# Shaping a minibinder for a general stress protein

The target is a general stress protein from Bacillaceae, and the starting design is a 66-residue minibinder. All structures here, and every reported gain, loss or tie, are estimates from computation rather than measurements.

Target sequence: MNKQQLEEKVHQILDNYQIGTLASIKDNKPFSRYMTFFHEGLHLYSATNKDTHKVEDLKENNQVHILIGFEHKGLQDSYLEIEGKAEVKESSDMKQKVWNNDLEPWFEGPDDPNYVVLDITPTEIRLMNERDHQPHVLEI

Starting design: RLNNLSPRSEALLREFVREVKRAKARGRFSGGRLNSPPALRAARRLSRDSGVREADILATAFSIFD

Predicted structure:
């Protein structure tokens, strides 16, 4: 699989799956939770509430790992392992950029003081469970 | 994602979100646990009406509030 084919598969998975897990570190211990993601190219975003443990934890250690695309659907259940760094963005410009109608029921608009953005920059993406039985790595 | 919902599903989603916010304010939504029978009932009704899996509805709430 060449780099262009790998990037196309990665985009396909990110287009088709919005819910994945995000792992974070607090006091040298891993913690994980399901999250909803948006993407622009290979860059990921998640909208969340400022008053959560994950936001507090990510401000102290921004290293994250994401699993996305696994549905238990059988033979073609390829998924992504994403290593990256998550920055908590509270600026009006970033919040407006990411804002969309899917967020409307959850927040009081793009200026809601409880609405923050996790701005996730991948450093490595691994395409797993491909038919050739080997991982494909996209380093960024 | 909970989008393109019928008017009935949209009302159920707003009821769900209201109950989730209430639970959060009362300390009943933390540590991966949503301790709110009204929120869980609303999630089940929304799932039935919209066809969205209950697990996905709950995962969205956890993504935002936990």
């Amino acid at each position: 699989m060449n780099k262009q084919q790998l990037e196309e598969k990665v985009h396909q998975i990110l287009d088709n799956y919005q819910i994945g897990t995000l792992a974070s570190i607090k006091d040298n211990k891993p913690f994980s939770r399901y999250m909803t993601f948006f993407h622009e190219g290979l860059h990921l975003y998640s909208a969340t509430n400022k008053d959560t443990h994950k936001v507090e934890d990510l401000k102290e250690n921004n290293q994250v790992h994401i699993l996305i695309g696994f549905e238990h659907k059988g033979l073609q259940d390829s998924y992504l392992e994403i290593e990256g760094k998550a920055e908590v963005k509270e600026s009006s410009d970033m919040k407006q950029k990411v804002w969309n109608n899917d967020l409307e029921p959850w927040f009081e608009g793009p200026d809601d003081p409880n609405y923050v953005v996790l701005d996730i920059t991948p450093t490595e993406i691994r395409l797993m469970n491909e038919r050739d039985h080997q991982p494909h790595v996209l380093e960024i | 994602r909970l989008n393109n919902l019928s008017p009935r599903s949209e009302a159920l989603l707003r009821e769900f979100v209201r109950e989730v916010k209430r639970a959060k304010a009362r300390g009943r939504f933390s540590g991966g646990r949503l301790n709110s029978p009204p929120a869980l009932r609303a999630a089940r009704r929304l799932s039935r009406d919209s066809g969205v899996r209950e697990a996905d509805i709950l995962a969205t709430a956890f993504s935002i509030f936990d």

The binder sits mainly on helices 1 and 3. In helix 1, Leu13, Phe16 and Val17 cover the target's Pro105 and Trp106, flanked by salt bridges. Helix 3 lies along the target's strands, where binder Ser63 and Ile64 hydrogen-bond to target residues including Thr36, Thr48 and Asn49.

Each mutant changes one binder residue in the working design, the best design so far.

## The chain ends and helix 3

Problem: Arg1, at the binder's amino terminus, only grazes target Gln18. Judge the Arg1 to Trp mutant: does predicted binding drop?

Solution: No, it is predicted to hold steady, and Arg1 stays. The tryptophan rests against target Trp106, and binder Leu2 reaches target Asp102 and Trp106. Added contact evidently need not improve a design.

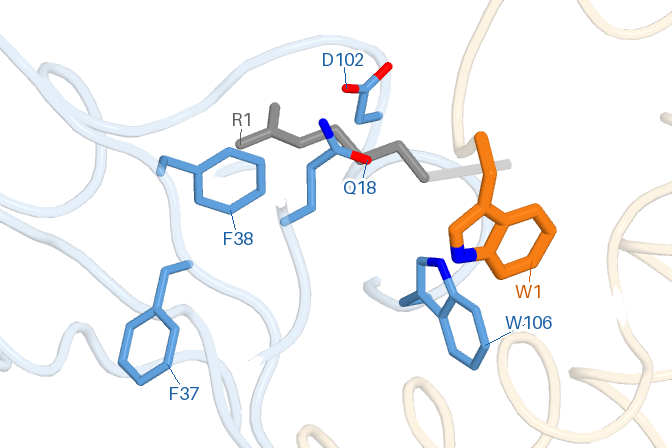
Arg1 to Trp near target Gln18, Asp102 and Trp106, with the old side chain in gray, the new one in orange and target residues in blue. Throughout, dashed lines are the polar contacts of just the one model drawn; only those that persist from model to model count as bonds in the text.

Problem: Binder Asp56, in helix 3, leans on target Ile19. Does Asp56 to Ile weaken or strengthen the modelled association?

Solution: It weakens it in the model. Isoleucine might seem a natural partner for Ile19, but it finds no lasting contact, and binder Thr60 and Ser63 lose contacts with target Thr36. The branched side chain may shift how the helix sits.

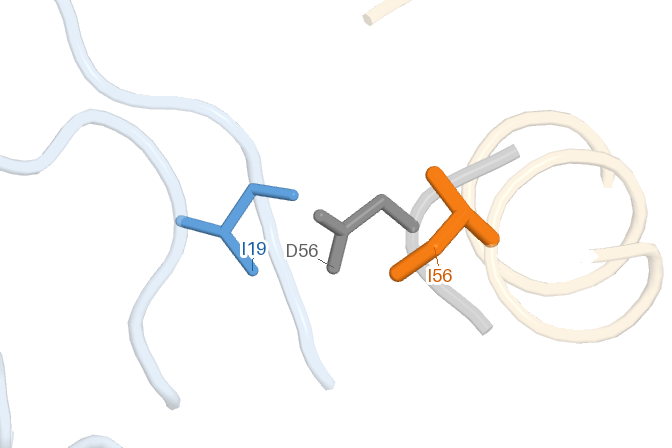
Asp56 to Ile, with target Ile19.

Problem: Binder Ser63 lies against target Met35 and hydrogen-bonds to the backbone of target Thr36, while its own backbone bonds to target Thr48 and Lys54. Is the design a worse binder, as predicted, after Ser63 to Thr?

Solution: Yes, it is predicted to bind far worse, with no reliable placement on the target. Threonine keeps the hydroxyl and adds only a methyl group, which suggests very little spare room here.

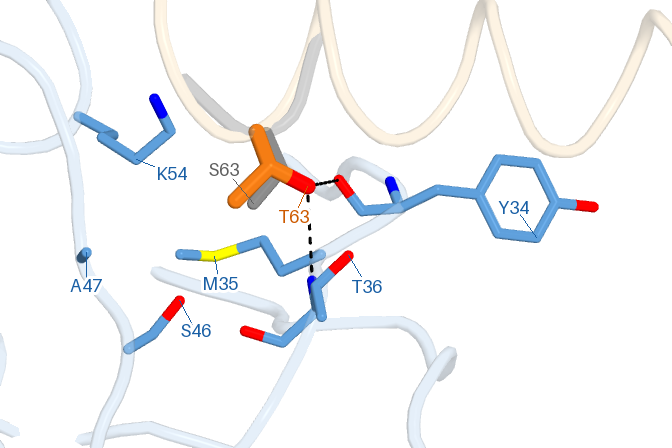
Ser63 to Thr among target Tyr34, Met35, Thr36 and Lys54.

Problem: Asp66, the binder's last residue, brushes target Thr52, His53 and Lys54. With Asp66 to Val, does computed binding fall?

Solution: No, it is expected to stay level, and Asp66 remains. Valine is also only loosely in touch with Thr52 and Lys54. Binder Val20 and Lys21 gain contact with target Trp106 as binder Thr60 loses it, so the changes may cancel.

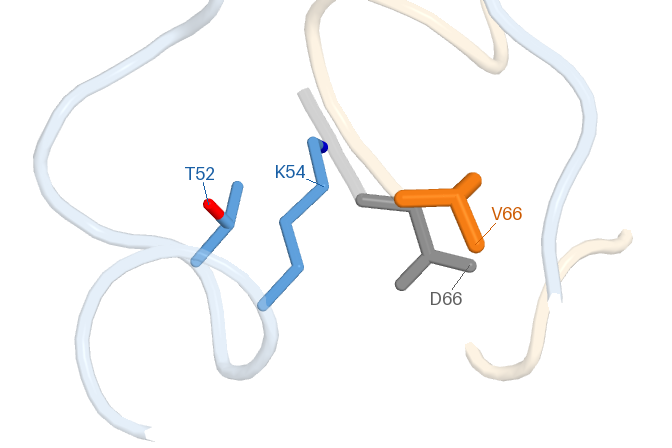
Asp66 to Val beside target Thr52 and Lys54.

Problem: Return to binder Ser63, set against target Met35 and bonded to Thr36, Thr48 and Lys54. Does Ser63 to His loosen or tighten the predicted association?

Solution: The prediction is a looser one. Histidine lies against target Ile19 and Tyr34 and gives up the serine's hydrogen bonds. The ring is probably too large for the serine's niche.

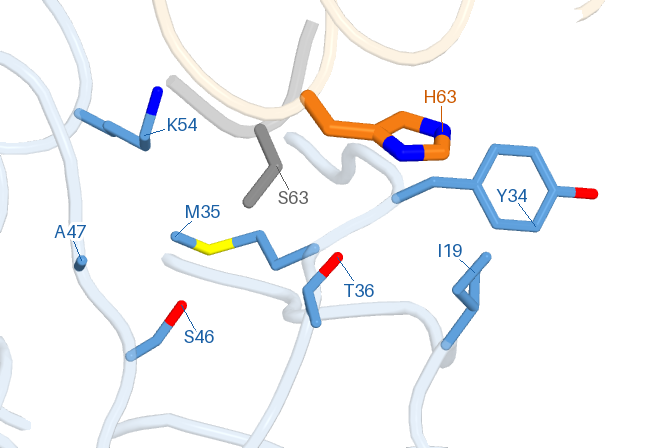
Ser63 to His, with target Ile19, Tyr34, Met35 and Thr36.

## Around target Trp106 and Ile19

Problem: Lys21, in the binder's helix 1, forms a salt bridge with target Glu108. After Lys21 to His, is the mutant expected to bind worse than the working design?

Solution: Yes, far worse by prediction. The salt bridge goes, and histidine only skims target Trp106. Shorter and mostly uncharged, it likely cannot replace lysine's reach or charge.

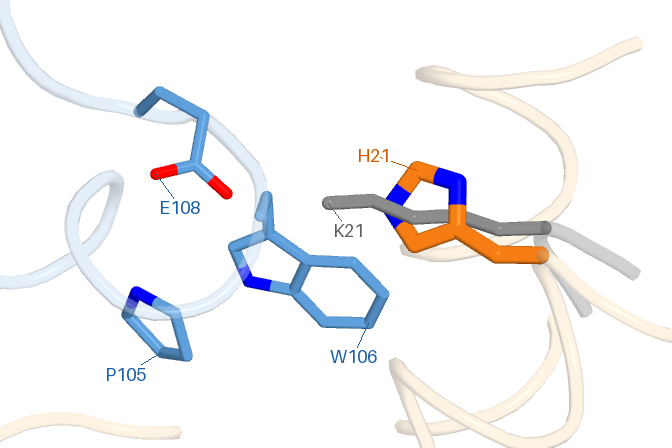
Lys21 to His near target Pro105, Trp106 and Glu108.

Problem: Binder Ala59, in helix 3, makes only glancing contact with target Ile19. Judge Ala59 to Ile: does modelled binding drop?

Solution: No, it holds steady in the model, so Ala59 stays. The new side chain settles against Ile19, but binder Asp56 loses its contact there. One contact seems simply to replace another.

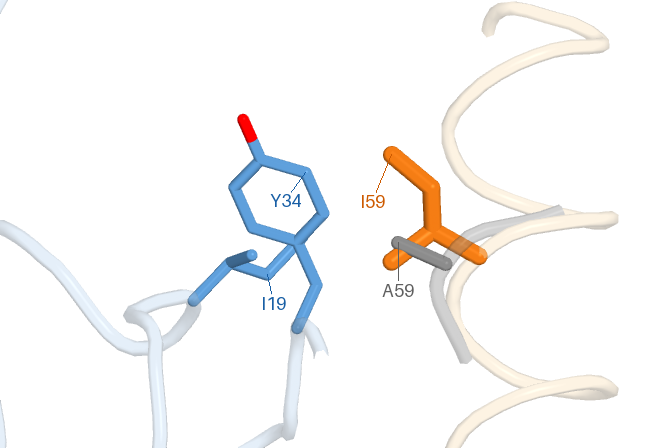
Ala59 to Ile beside target Ile19 and Tyr34.

Problem: Binder Ala61, also in helix 3, rests on target Trp106. Does Ala61 to Asp weaken or strengthen the computed association?

Solution: It greatly weakens the predicted association, and no dependable bound arrangement emerges. A carboxylate pressed against the tryptophan ring would probably shed water without finding a compensating partner.

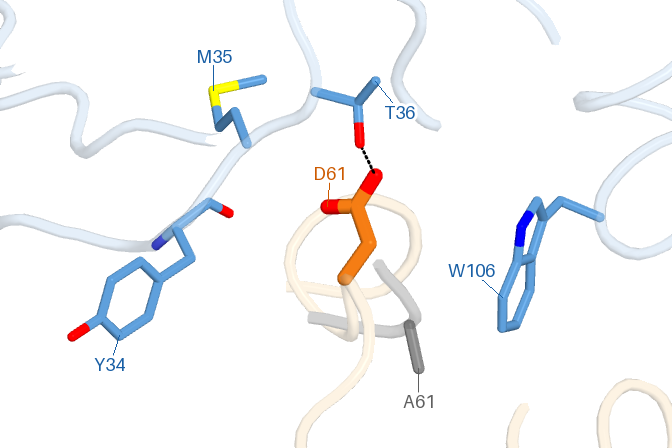
Ala61 to Asp among target Tyr34, Met35, Thr36 and Trp106.

Problem: Consider binder Ala59 again, just within reach of target Ile19. Does Ala59 to Glu make a worse binder in the prediction?

Solution: Yes, it is predicted to bind worse. Glutamate lies against target Tyr34, and binder Asp56 again leaves Ile19. Since isoleucine was tolerated, charge on this greasy patch is a likelier problem than size.

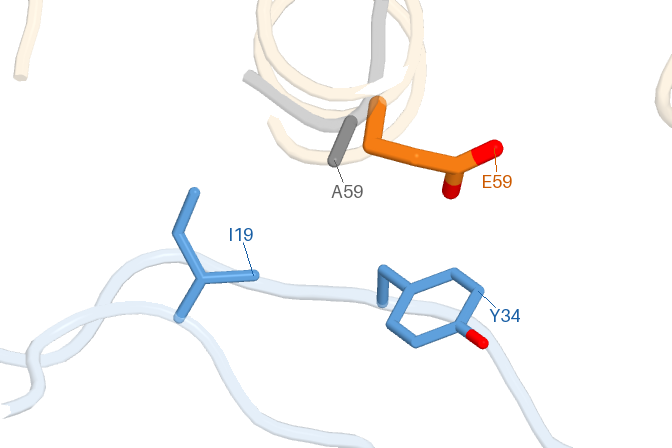
Ala59 to Glu beside target Ile19 and Tyr34.

## Beside target Lys54

Problem: Binder Asp66 still sits lightly on target Thr52, His53 and Lys54. With Asp66 to Asn, does predicted binding decline?

Solution: Yes, it drops in the model, although the new residue's backbone hydrogen-bonds to Lys54. Lost charge alone cannot be the reason, because valine was tolerated and brought the same shifts elsewhere. The contacts leave this difference unexplained.

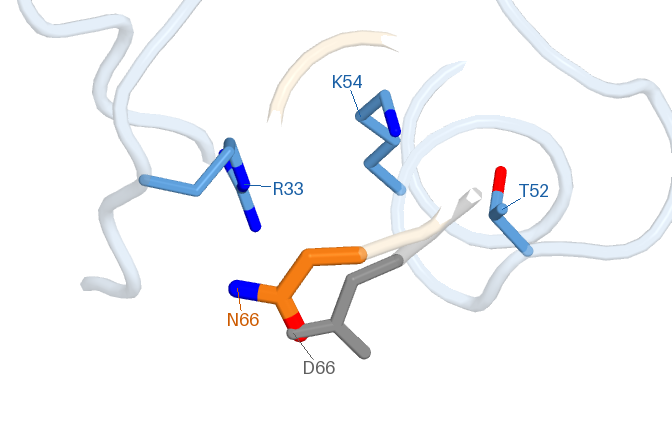
Asp66 to Asn, with target Arg33, Thr52 and Lys54.

Problem: Binder Ser63 touches target Met35 and bonds to Thr36, Thr48 and Lys54. Would Ser63 to Gln weaken or strengthen the modelled association?

Solution: It is predicted to weaken it. Glutamine keeps those interactions, bonds further to Thr36 and reaches target Tyr34, while binder Asp56 and Thr60 lose contacts. Every larger replacement tried here fares worse than serine, suggesting that small size matters more than extra hydrogen bonds.

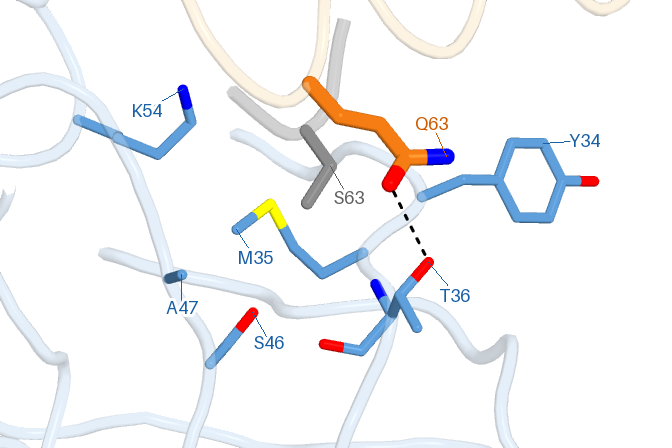
Ser63 to Gln among target Tyr34, Met35, Thr36 and Lys54.

## The target's Pro105 and Trp106 surface

Problem: Glu10, in the binder's helix 1, has no persistent contact with the target. Is predicted binding worse after Glu10 to Arg?

Solution: No, it is predicted to be better, and this mutant becomes the working design. Arginine forms a salt bridge with target Glu104, hydrogen-bonds to the backbone of target Asn101 and lies against target Pro105. A long, positive side chain plausibly suits this acidic stretch better than another acid.

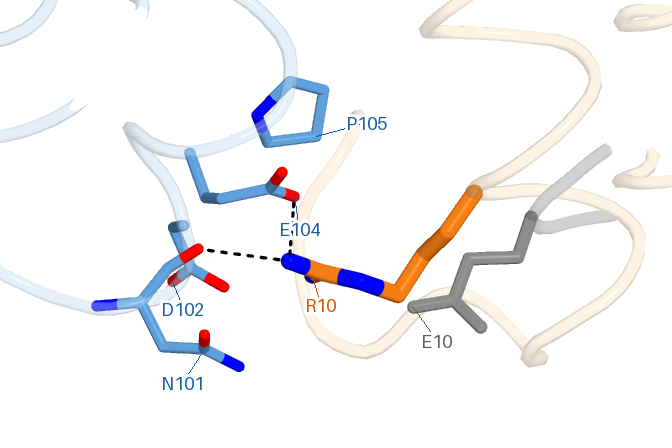
Glu10 to Arg near target Asn101, Asp102, Glu104 and Pro105.

Problem: One turn along, binder Arg14 pairs with target Glu104 and now touches Pro105. Judge Arg14 to Tyr: does computed binding drop?

Solution: No, computed binding climbs, and Tyr14 is carried forward. The ring rests on Pro105, and binder Val20 and Lys21 engage target Trp106. Aromatic rings pair well with proline, and with binder Arg10 serving Glu104, the old salt bridge may be dispensable.

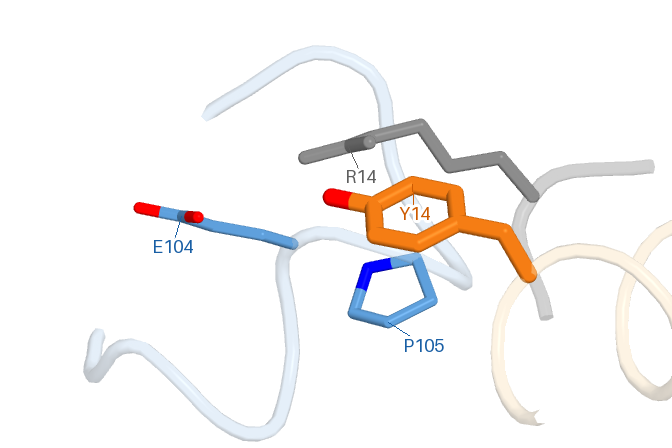
Arg14 to Tyr beside target Glu104 and Pro105.

Problem: Phe65, in the binder's tail, lies against target Asn49 and Trp106. Does Phe65 to Trp weaken or strengthen the predicted association?

Solution: It weakens it sharply in the model. Tryptophan keeps both contacts, but binder Val20 and Lys21 lose their hold on Trp106. The larger ring may crowd helix 1 away.

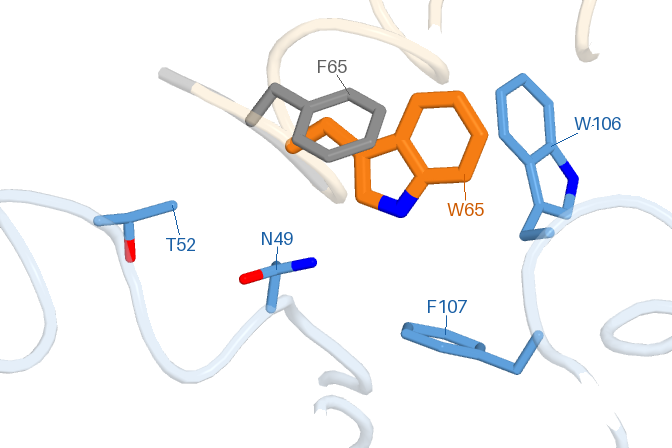
Phe65 to Trp, with target Asn49, Thr52, Trp106 and Phe107.

Problem: Binder Val20 now sits against target Trp106. After Val20 to Leu, is the mutant expected to bind worse than the working design?

Solution: Yes, weaker binding is expected. Leucine hardly meets Trp106, and binder Lys21 exchanges its contacts there for a salt bridge with target Glu108. The compact valine seems to fit the ring better.

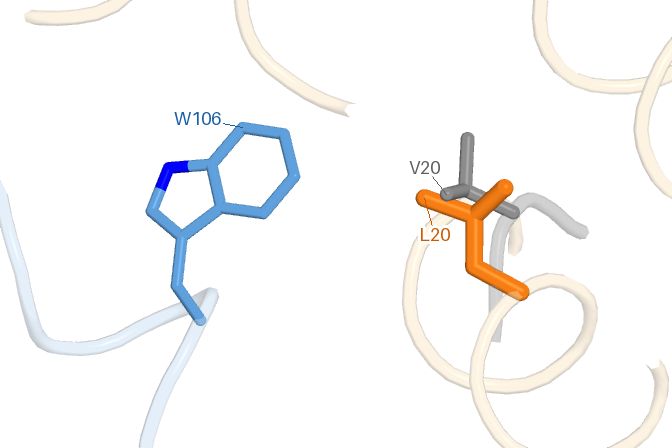
Val20 to Leu beside target Trp106.

## The termini and helix 1

Problem: Binder Phe65 still contacts target Asn49 and Trp106. With Phe65 to Asp, does modelled binding fall?

Solution: No, it rises in the model, and Asp65 joins the working design. The ring's contacts vanish, but the backbones of binder Asp65 and Phe62 hydrogen-bond to target Lys54. Given the tryptophan result, less bulk may let the tail settle, with negative charge suiting the nearby lysine.

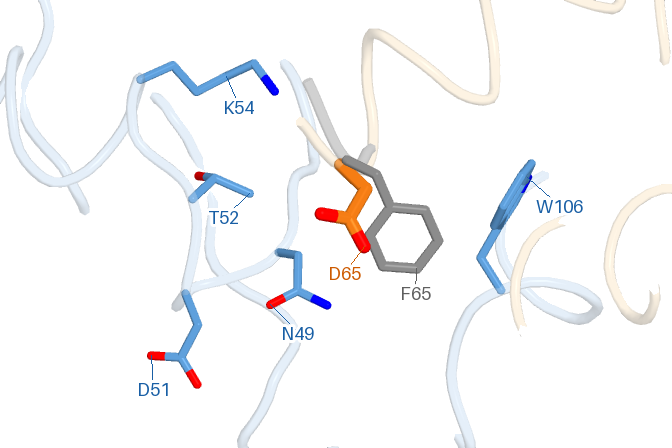
Phe65 to Asp near target Asn49, Asp51, Thr52, Lys54 and Trp106.

Problem: Binder Arg1 remains in slight contact with target Gln18. Does Arg1 to Leu loosen or tighten the computed association?

Solution: It is predicted to tighten it, so Leu1 is kept. Leucine nestles against target Ile19, and binder Asn3 reaches target Asn100. Tryptophan went to Trp106 in an earlier design without benefit, so the gain probably reflects a fit to Ile19 more than greasiness alone.

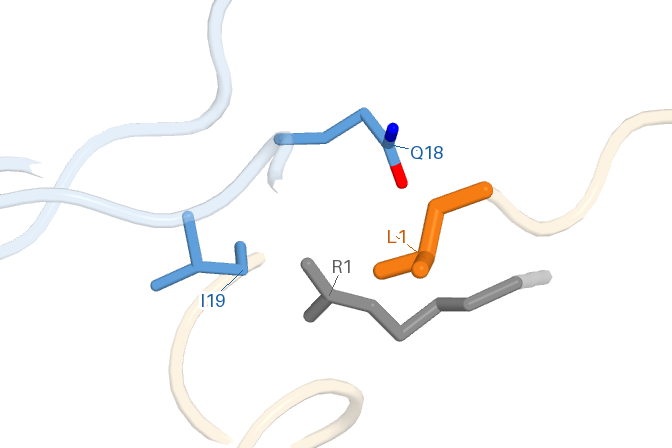
Arg1 to Leu beside target Gln18 and Ile19.

Problem: Binder Leu13, in helix 1, covers target Pro105. Does Leu13 to Ile leave a worse binder, as modelled?

Solution: Yes, it is predicted to bind worse. Isoleucine still touches Pro105, but binder Arg10 loses its bond to target Asn101, and the amino terminus shifts toward target Asp102. Branching close to the backbone may disturb the helix's seating.

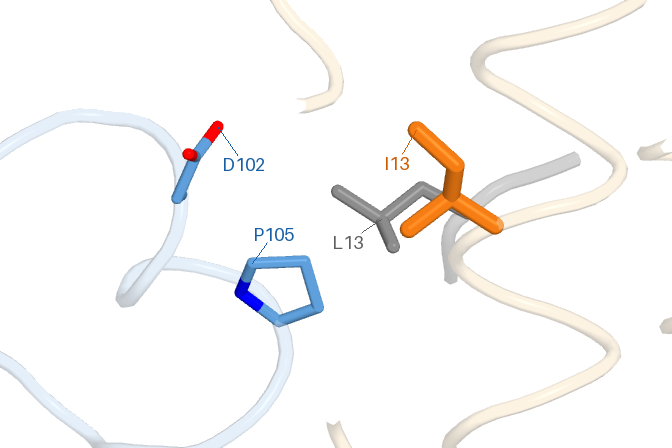
Leu13 to Ile near target Asp102 and Pro105.

Problem: In the working design, binder Asp66 now rests on target Thr52 and His53, hydrogen-bonds to the backbones of His53 and Lys54, and forms a salt bridge with Lys54. Judge Asp66 to Leu: does predicted binding drop?

Solution: Yes, the predicted drop is steep. Leucine merely brushes Thr52 and Lys54, and binder Asp65 loses its bond to Lys54 too. Valine was tolerated when Asp66 was loosely engaged, so the cost here likely comes from dismantling a polar network that has since formed.

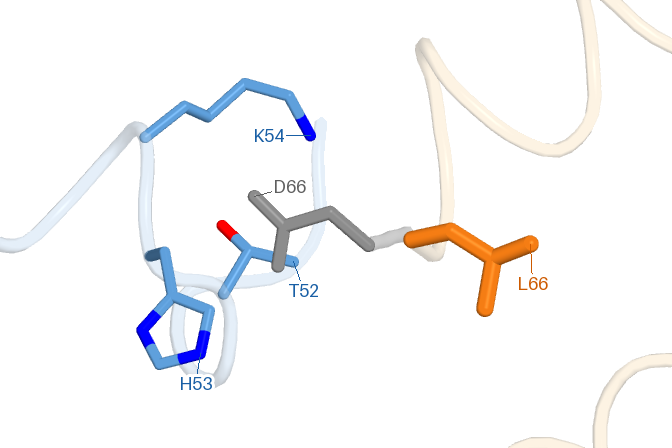
Asp66 to Leu beside target Thr52, His53 and Lys54.

## The whole interface

The best design combines Arg1 to Leu, Glu10 to Arg, Arg14 to Tyr and Phe65 to Asp. It is predicted to bind far better than the start, with a confidently modelled interface.

Final design: LLNNLSPRSRALLYEFVREVKRAKARGRFSGGRLNSPPALRAARRLSRDSGVREADILATAFSIDD

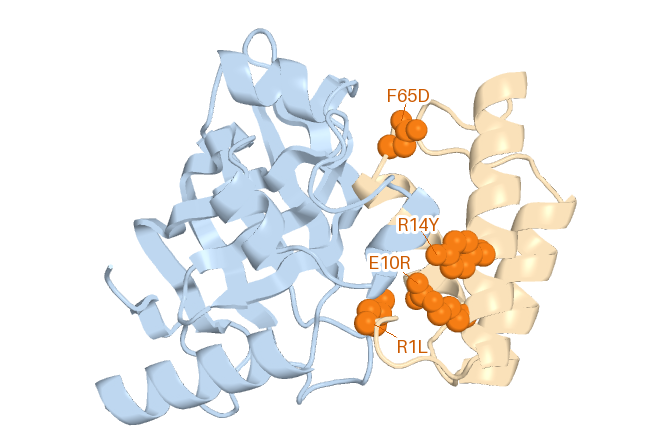
The final complex, with the target in pale blue, the binder in pale orange and side chains that differ from the start as orange spheres.

The predictions favor a close-fitting cover over target Pro105 and Trp106, supplied by binder Leu13, Tyr14, Val17, Val20, Ala61 and Ile64. They favor long, positive side chains at its edges: binder Arg10 for target Glu104, and binder Lys21 for the backbone of target Pro105 and Trp106.

Along the target's strands, they favor a small serine at binder position 63, with binder Ile64 bonding through its backbone to target Thr48 and Asn49. Target Ile19 is well served by binder Leu1 and Asp56, and target Lys54 by the acidic tail of Asp65 and Asp66.

The changes to avoid, by these predictions, are extra bulk at binder positions 20, 63 and 65, negative charge at 59 and 61, isoleucine at 13 and 56, histidine at 21, and loss of the aspartate at 66 once it pairs with target Lys54.